# A minibinder against a Sphingomonadales zinc-binding domain-containing protein

The target was a zinc-binding domain-containing protein from Sphingomonadales.

Target sequence: MKQPPFGWIPGRENYMPLRTLFDCALYKVNLRVTCKACDHSRVVDAPGLWWLAERKRWDQDIRTFSRRFYCGECWRKRRFVVRNVKVIQSQEEAEGPLLPGPDKREWKARLSRYRA

Starting binder sequence: NREARELERLLREAKRTGSIDLFLETYFEASELVNGKPQGFFLAGKEVMEEYINVLIEQLRRQ

Here is the predicted structure of the unmutated complex.
Amino acid sequence: MKQPPFGWIPGRENYMPLRTLFDCALYKVNLRVTCKACDHSRVVDAPGLWWLAERKRWDQDIRTFSRRFYCGECWRKRRFVVRNVKVIQSQEEAEGPLLPGPDKREWKARLSRYRA
Amino acid sequence: NREARELERLLREAKRTGSIDLFLETYFEASELVNGKPQGFFLAGKEVMEEYINVLIEQLRRQ
């Protein structure tokens, strides 16, 4: 049984913000990242990013994690590193390569840990 | 597919050398071949680059 995100308001773009990448994995929500310098925008695989952050033991707070992004278009076109991005939760499908997720045993173990 | 094999070779080279420049140049072509459009955001750090390389190599081998 799928549980809707806490504070979710269907049909509105102003959903209650999820705080962590784990919340994104639990509620199957992605992140739309937009470069404030060049306006390039993509939906990234937030549940996959959660599993990466979990394996690397990184801080999963979305605000903290968002500082790890940099705009690939600014780098590709101008060789300039731009980390000034806007991050908004999104129900859109992720664009580009999906990252590996946990298998069923790994997911259950992580879910059990958070219940405790 | 010769294009997919060449891109895989370049991605393995980027992983071996830690060259972010080679990765980014190759990644956009590889992502376009595999997914139709490249993902235009990257996480900082060698570990993130290596994870994306591994995913792309697996997808290129299916080409």

All structures and binding outcomes were estimated by computation, and none was measured.

## The two helices and their connecting loop

The first design combined E25L with E47D and scored level with the starting sequence, which remained the working design. In binder helix 2, position 25 traded a salt bridge with target R79 for packing against target W75. In helix 3, the shorter aspartate no longer reached target K56. Neither original contact appeared essential.

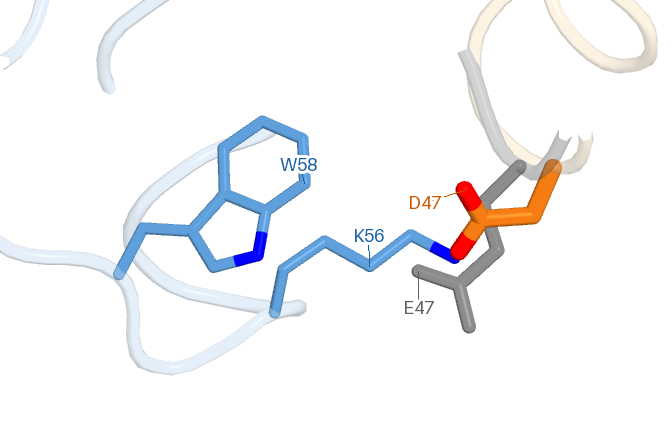
E47D beside target K56 and W58, with the old side chain gray, the new one orange and target residues blue. Each close-up shows one of several predicted models, with close polar atoms joined by dashes; a bond that most other predictions lack is treated as absent in the text.

The predicted effect of the loop mutations F42L and A44W was neutral, and neither was kept. Leucine preserved the backbone hydrogen bond to target Y70 but lost the packing against Y70 and G72. Tryptophan gave up a backbone bond to target R68 and lay against Y70, perhaps replacing the missing ring.

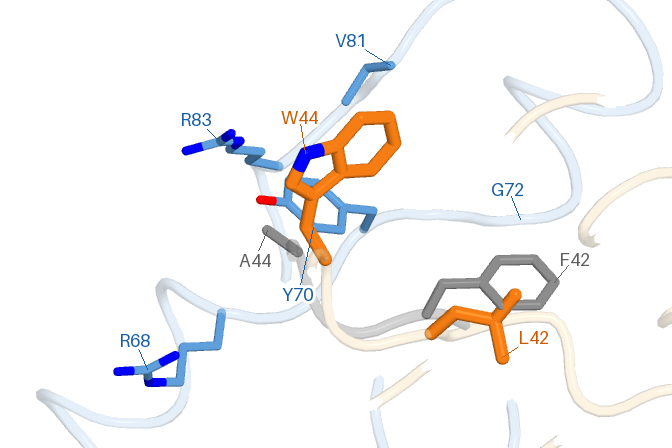
F42L and A44W near target R68, Y70 and G72.

With F28M and A44F, predicted binding was essentially unchanged, so the working design stood. Methionine in helix 2 lost contact with target G72 and R76, while F44 only grazed target R68, its former backbone partner. New contacts from binder F42 to target T34 and binder Y52 to target P97 may have compensated.

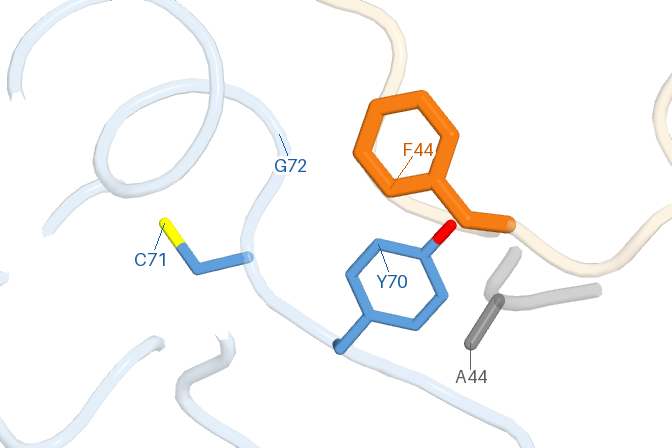
A44F near target Y70, C71 and G72, with the old binder superimposed on the new pose.

A design carrying E25M and L43Q scored below the working design and was discarded. No reliable binding arrangement emerged. Binder L43 had nestled against target F65, R68 and F69, a largely aromatic patch that probably suited a polar amide poorly, although the simultaneous loss of the salt bridge to target R79 could have contributed.

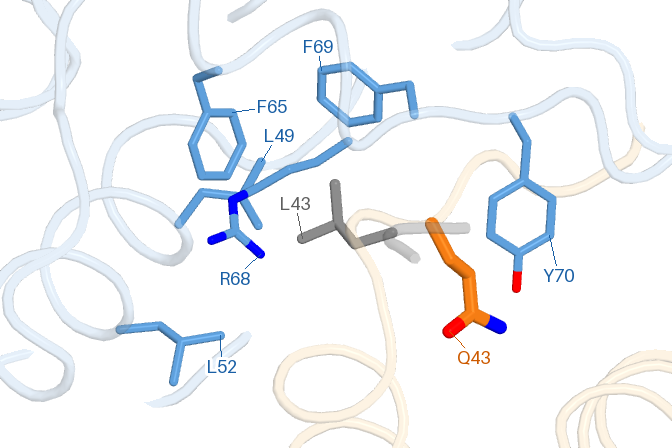
L43Q near target F65, R68 and F69.

F42Q with V48A made little predicted difference and was not adopted. Glutamine maintained both the backbone bond and the packing with target Y70, suggesting that neither required an aromatic ring. In helix 3, the smaller alanine lost target W58 and merely brushed L52.

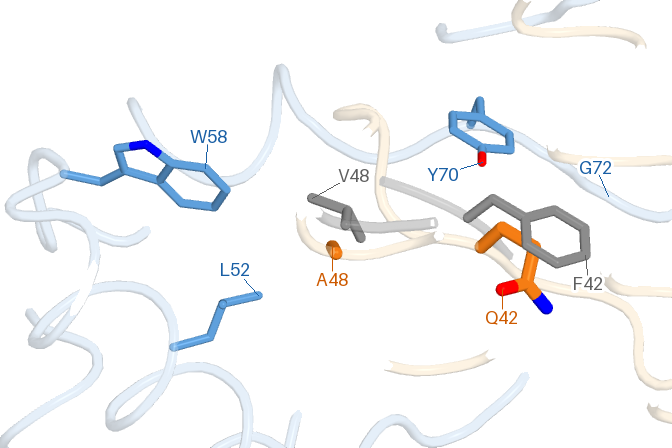
F42Q and V48A with target L52, W58, Y70 and G72.

The loop pair K37D and F41L scored about the same as the working design, which stayed in place. Position 37 made no stable contact in either form. Binder F41 had filled a pocket lined by target V33, T34, C35, H40, S41, R42, C71 and V85; leucine instead met target P97 and bonded to the backbone of G72. The contacts did not explain why leaving this pocket cost so little.

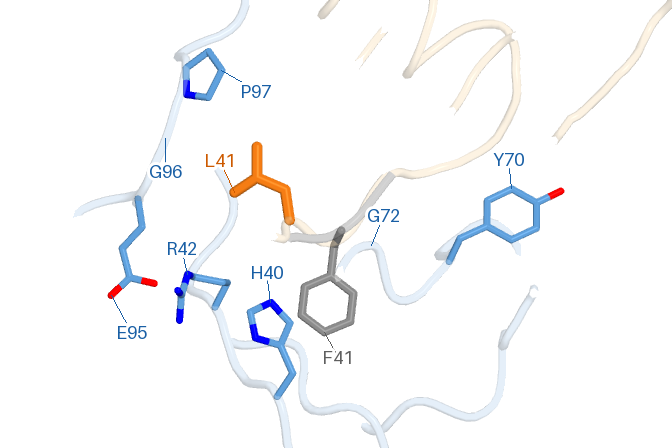
F41L among target H40, R42, G72 and P97.

In helix 2, D21M and N35H together had a neutral predicted effect and were set aside. Methionine still rested against target W75 but could not form the salt bridge to R79, and histidine lost contact with target G96. As at position 25, nonpolar packing seemed an adequate substitute for charge pairing.

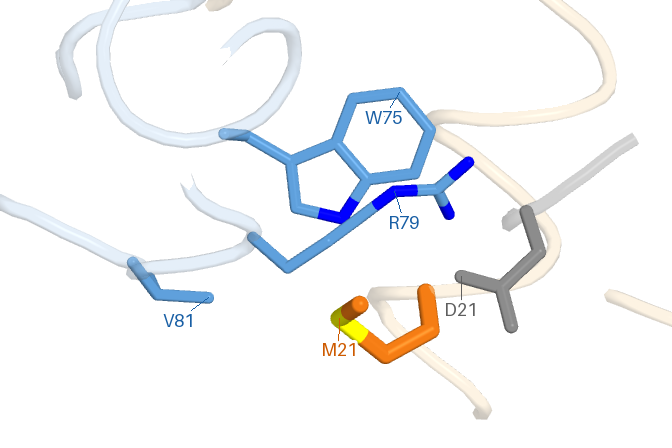
D21M beside target W75, R79 and V81.

## The central loop and the target segment around Y70

G40P and L56S left predicted binding about where it was and were not carried forward. Proline, which lacks an amide hydrogen, lost the backbone bond to target G72 and leaned on E73. Serine in helix 3 released target P97. The binder shifted and found contacts with target T34, Y70 and W75, possibly offsetting these losses.

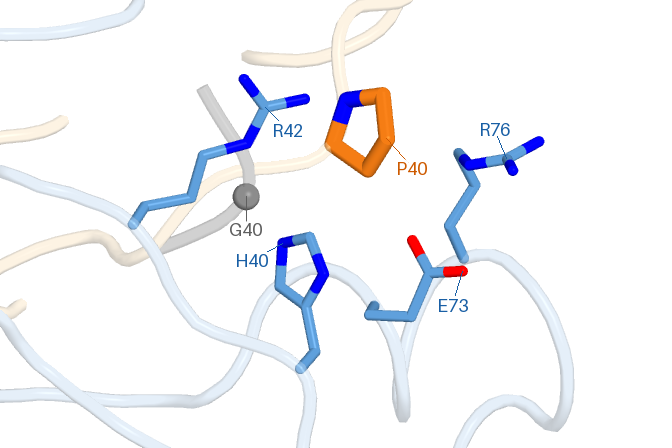
G40P near target H40, R42, E73 and R76.

When F42Q was paired with E47R, the design was predicted to bind worse and was rejected. It could not be placed on the target with confidence. Because F42Q had been tolerated earlier, suspicion fell on E47R, which put a positive charge where glutamate had touched target K56. Repulsion was plausible, but the mutation was not examined alone.

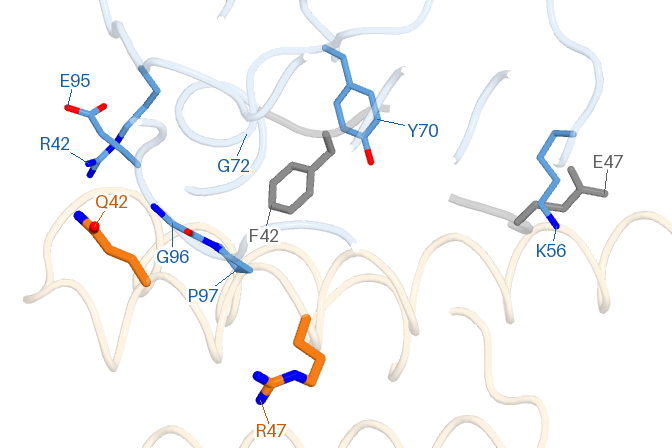
F42Q and E47R overlaid on the earlier design's pose, near target K56, Y70 and G72.

P38D with F42V scored on a par with the working design and did not replace it. Position 38 exchanged a backbone hydrogen bond to target R42 for a salt bridge with R76. Valine left target Y70 and G72 for V33 and H40, suggesting that the loop could sit in more than one way.

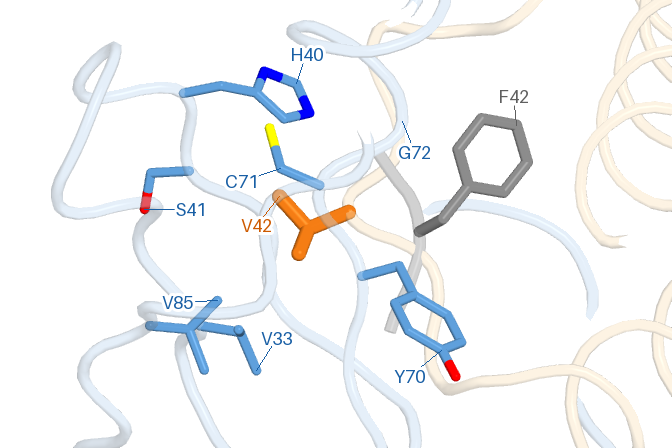
F42V with target V33, H40, Y70 and G72, the old binder superimposed on the new pose.

The predicted effect of F42A with L43R was negative, and both were dropped. The modelled complex was too uncertain to supply new contacts. The pair removed a ring from target Y70 and G72 and introduced a charge where leucine had met target F65 and F69; either change could have been responsible.

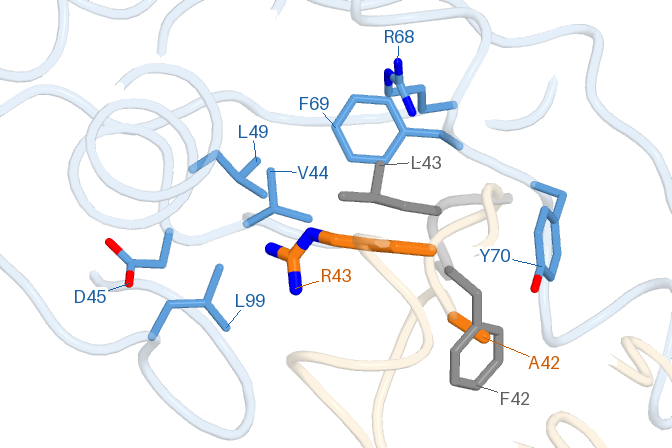
L43R and F42A near target R68, F69 and Y70.

P38W and L43F yielded a design that scored below the working design, which was retained. Again the binder had no dependable placement. Both mutations added bulk, at positions that had contacted target R42 and the F65–F69 patch respectively, and replacing proline also removed a backbone constraint. Their contributions could not be separated.

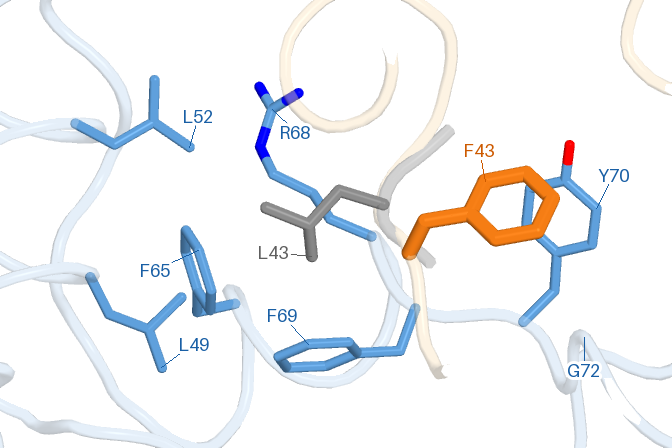
L43F near target F65, R68, F69 and Y70.

The combination of F41H and L43F was predicted to bind far better and became the working design. The binder shifted: H41 left the pocket that F41 had filled, settled against target V44 and bonded to the backbone of target G72. F43 took over the former role of binder F42, pairing with the backbone of target Y70 and covering Y70 and G72. Binder A44 now met target F65 and F69.

The loop thus appeared to have slipped by one residue along the target. Since L43F had scored lower alongside P38W, the gain could be assigned only to the pair.

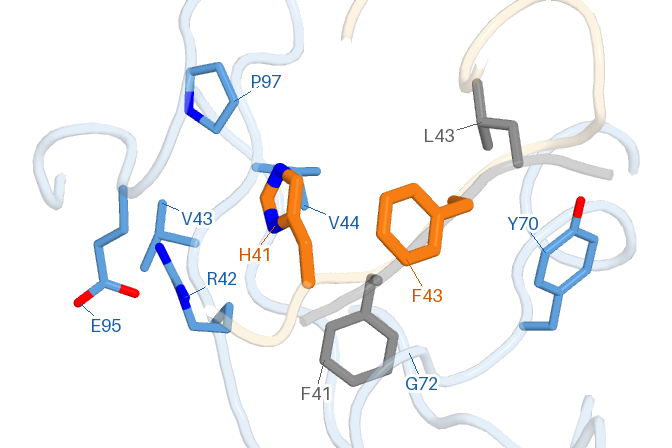
F41H and L43F with target R42, V44, Y70 and G72.

## Helix 3 and the adjoining loop residues

On this background, E47Q and Y52N in helix 3 scored far below the working design and were abandoned. Glutamine kept the contacts with target K56 and W58, though without a complementary charge. Asparagine scarcely reached target P97 and L99, and binder H41 lost target V44. Removing tyrosine's broad ring from this nonpolar surface seemed the likelier cause, but neither mutation was isolated.

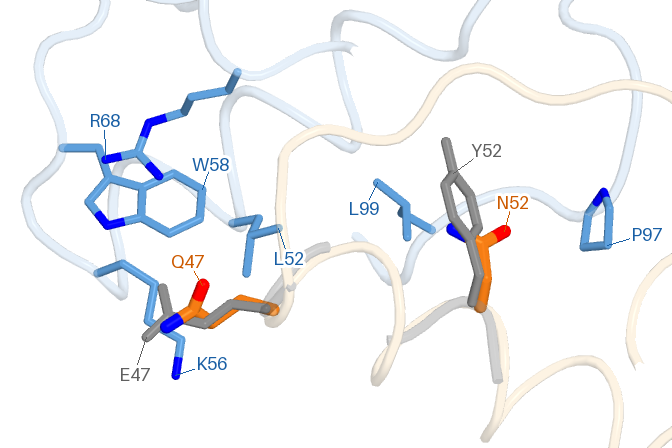
E47Q and Y52N with target K56, W58, P97 and L99.

A44R and G45H, at the end of the loop, were predicted to bind worse together and were not kept. Arginine lay against target Y70 and V81, away from the F65–F69 patch that had held alanine. Histidine gained packing with target W58 and R68, but binder I20, H41 and V48 lost contacts with target Y70, V44 and L49, respectively. Larger residues here may have kept the binder from seating closely.

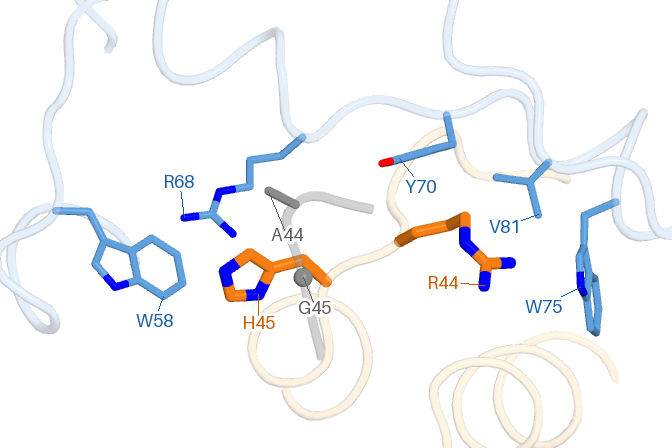
A44R and G45H near target W58, R68, Y70 and V81, with the old binder superimposed on the new pose.

Adding K46R and V48D to helix 3 had a positive predicted effect, and both entered the working design. Position 46 lost its faint contact with target Y70. Valine had packed against target L49, L52 and W58, whereas aspartate only skimmed L49, L52 and L99. Binder E47 gained target L52 and binder V55 gained target P97, so the helix may have settled differently, but the mutated residues' own contacts did not explain the improvement.

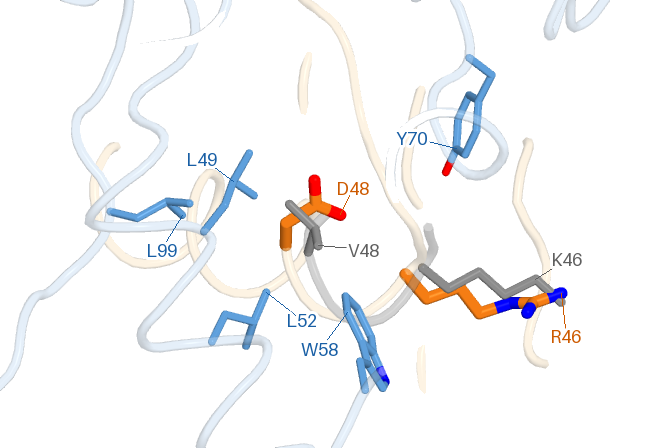
V48D and K46R near target L49, L52, W58, Y70 and L99.

## The complete interface

The best design overall carried F41H, L43F, K46R and V48D. It scored far above the starting binder, and its interface was modelled with confidence.

Final binder sequence: NREARELERLLREAKRTGSIDLFLETYFEASELVNGKPQGHFFAGREDMEEYINVLIEQLRRQ

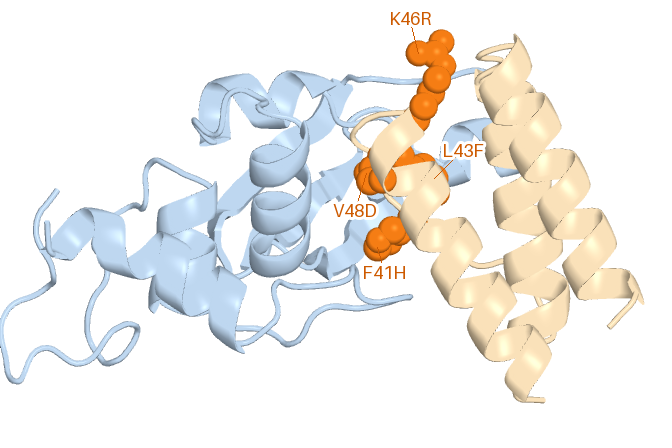
The final complex, with the target pale blue, the binder pale orange and side chains that differ from the start as orange spheres.

The predictions favored a loop that combined backbone hydrogen bonds with aromatic packing. Binder H41 lay against target V44 and bonded to G72, binder F42 filled the pocket around target V33, C71 and V85, and binder F43 paired with target Y70. Small residues followed at binder positions 44 and 45, with alanine against target F65 and F69.

On one flank, the nonpolar binder residues L24 and F28 covered target W75, while salt bridges to target R79 appeared individually dispensable. On the other, the favored design placed aromatic Y52 and aliphatic V55 and L56 against target P97, and acidic E47 and E51 beside target K56 and R55. Binder R46 and D48 were favored as a pair, for unclear reasons.

The predictions disfavored designs with glutamine or arginine at binder position 43, tryptophan at 38, bulky residues at 44 and 45, a non-acidic residue at 47, or a small polar residue at 52. Each of these cautions rested on paired mutations rather than single changes.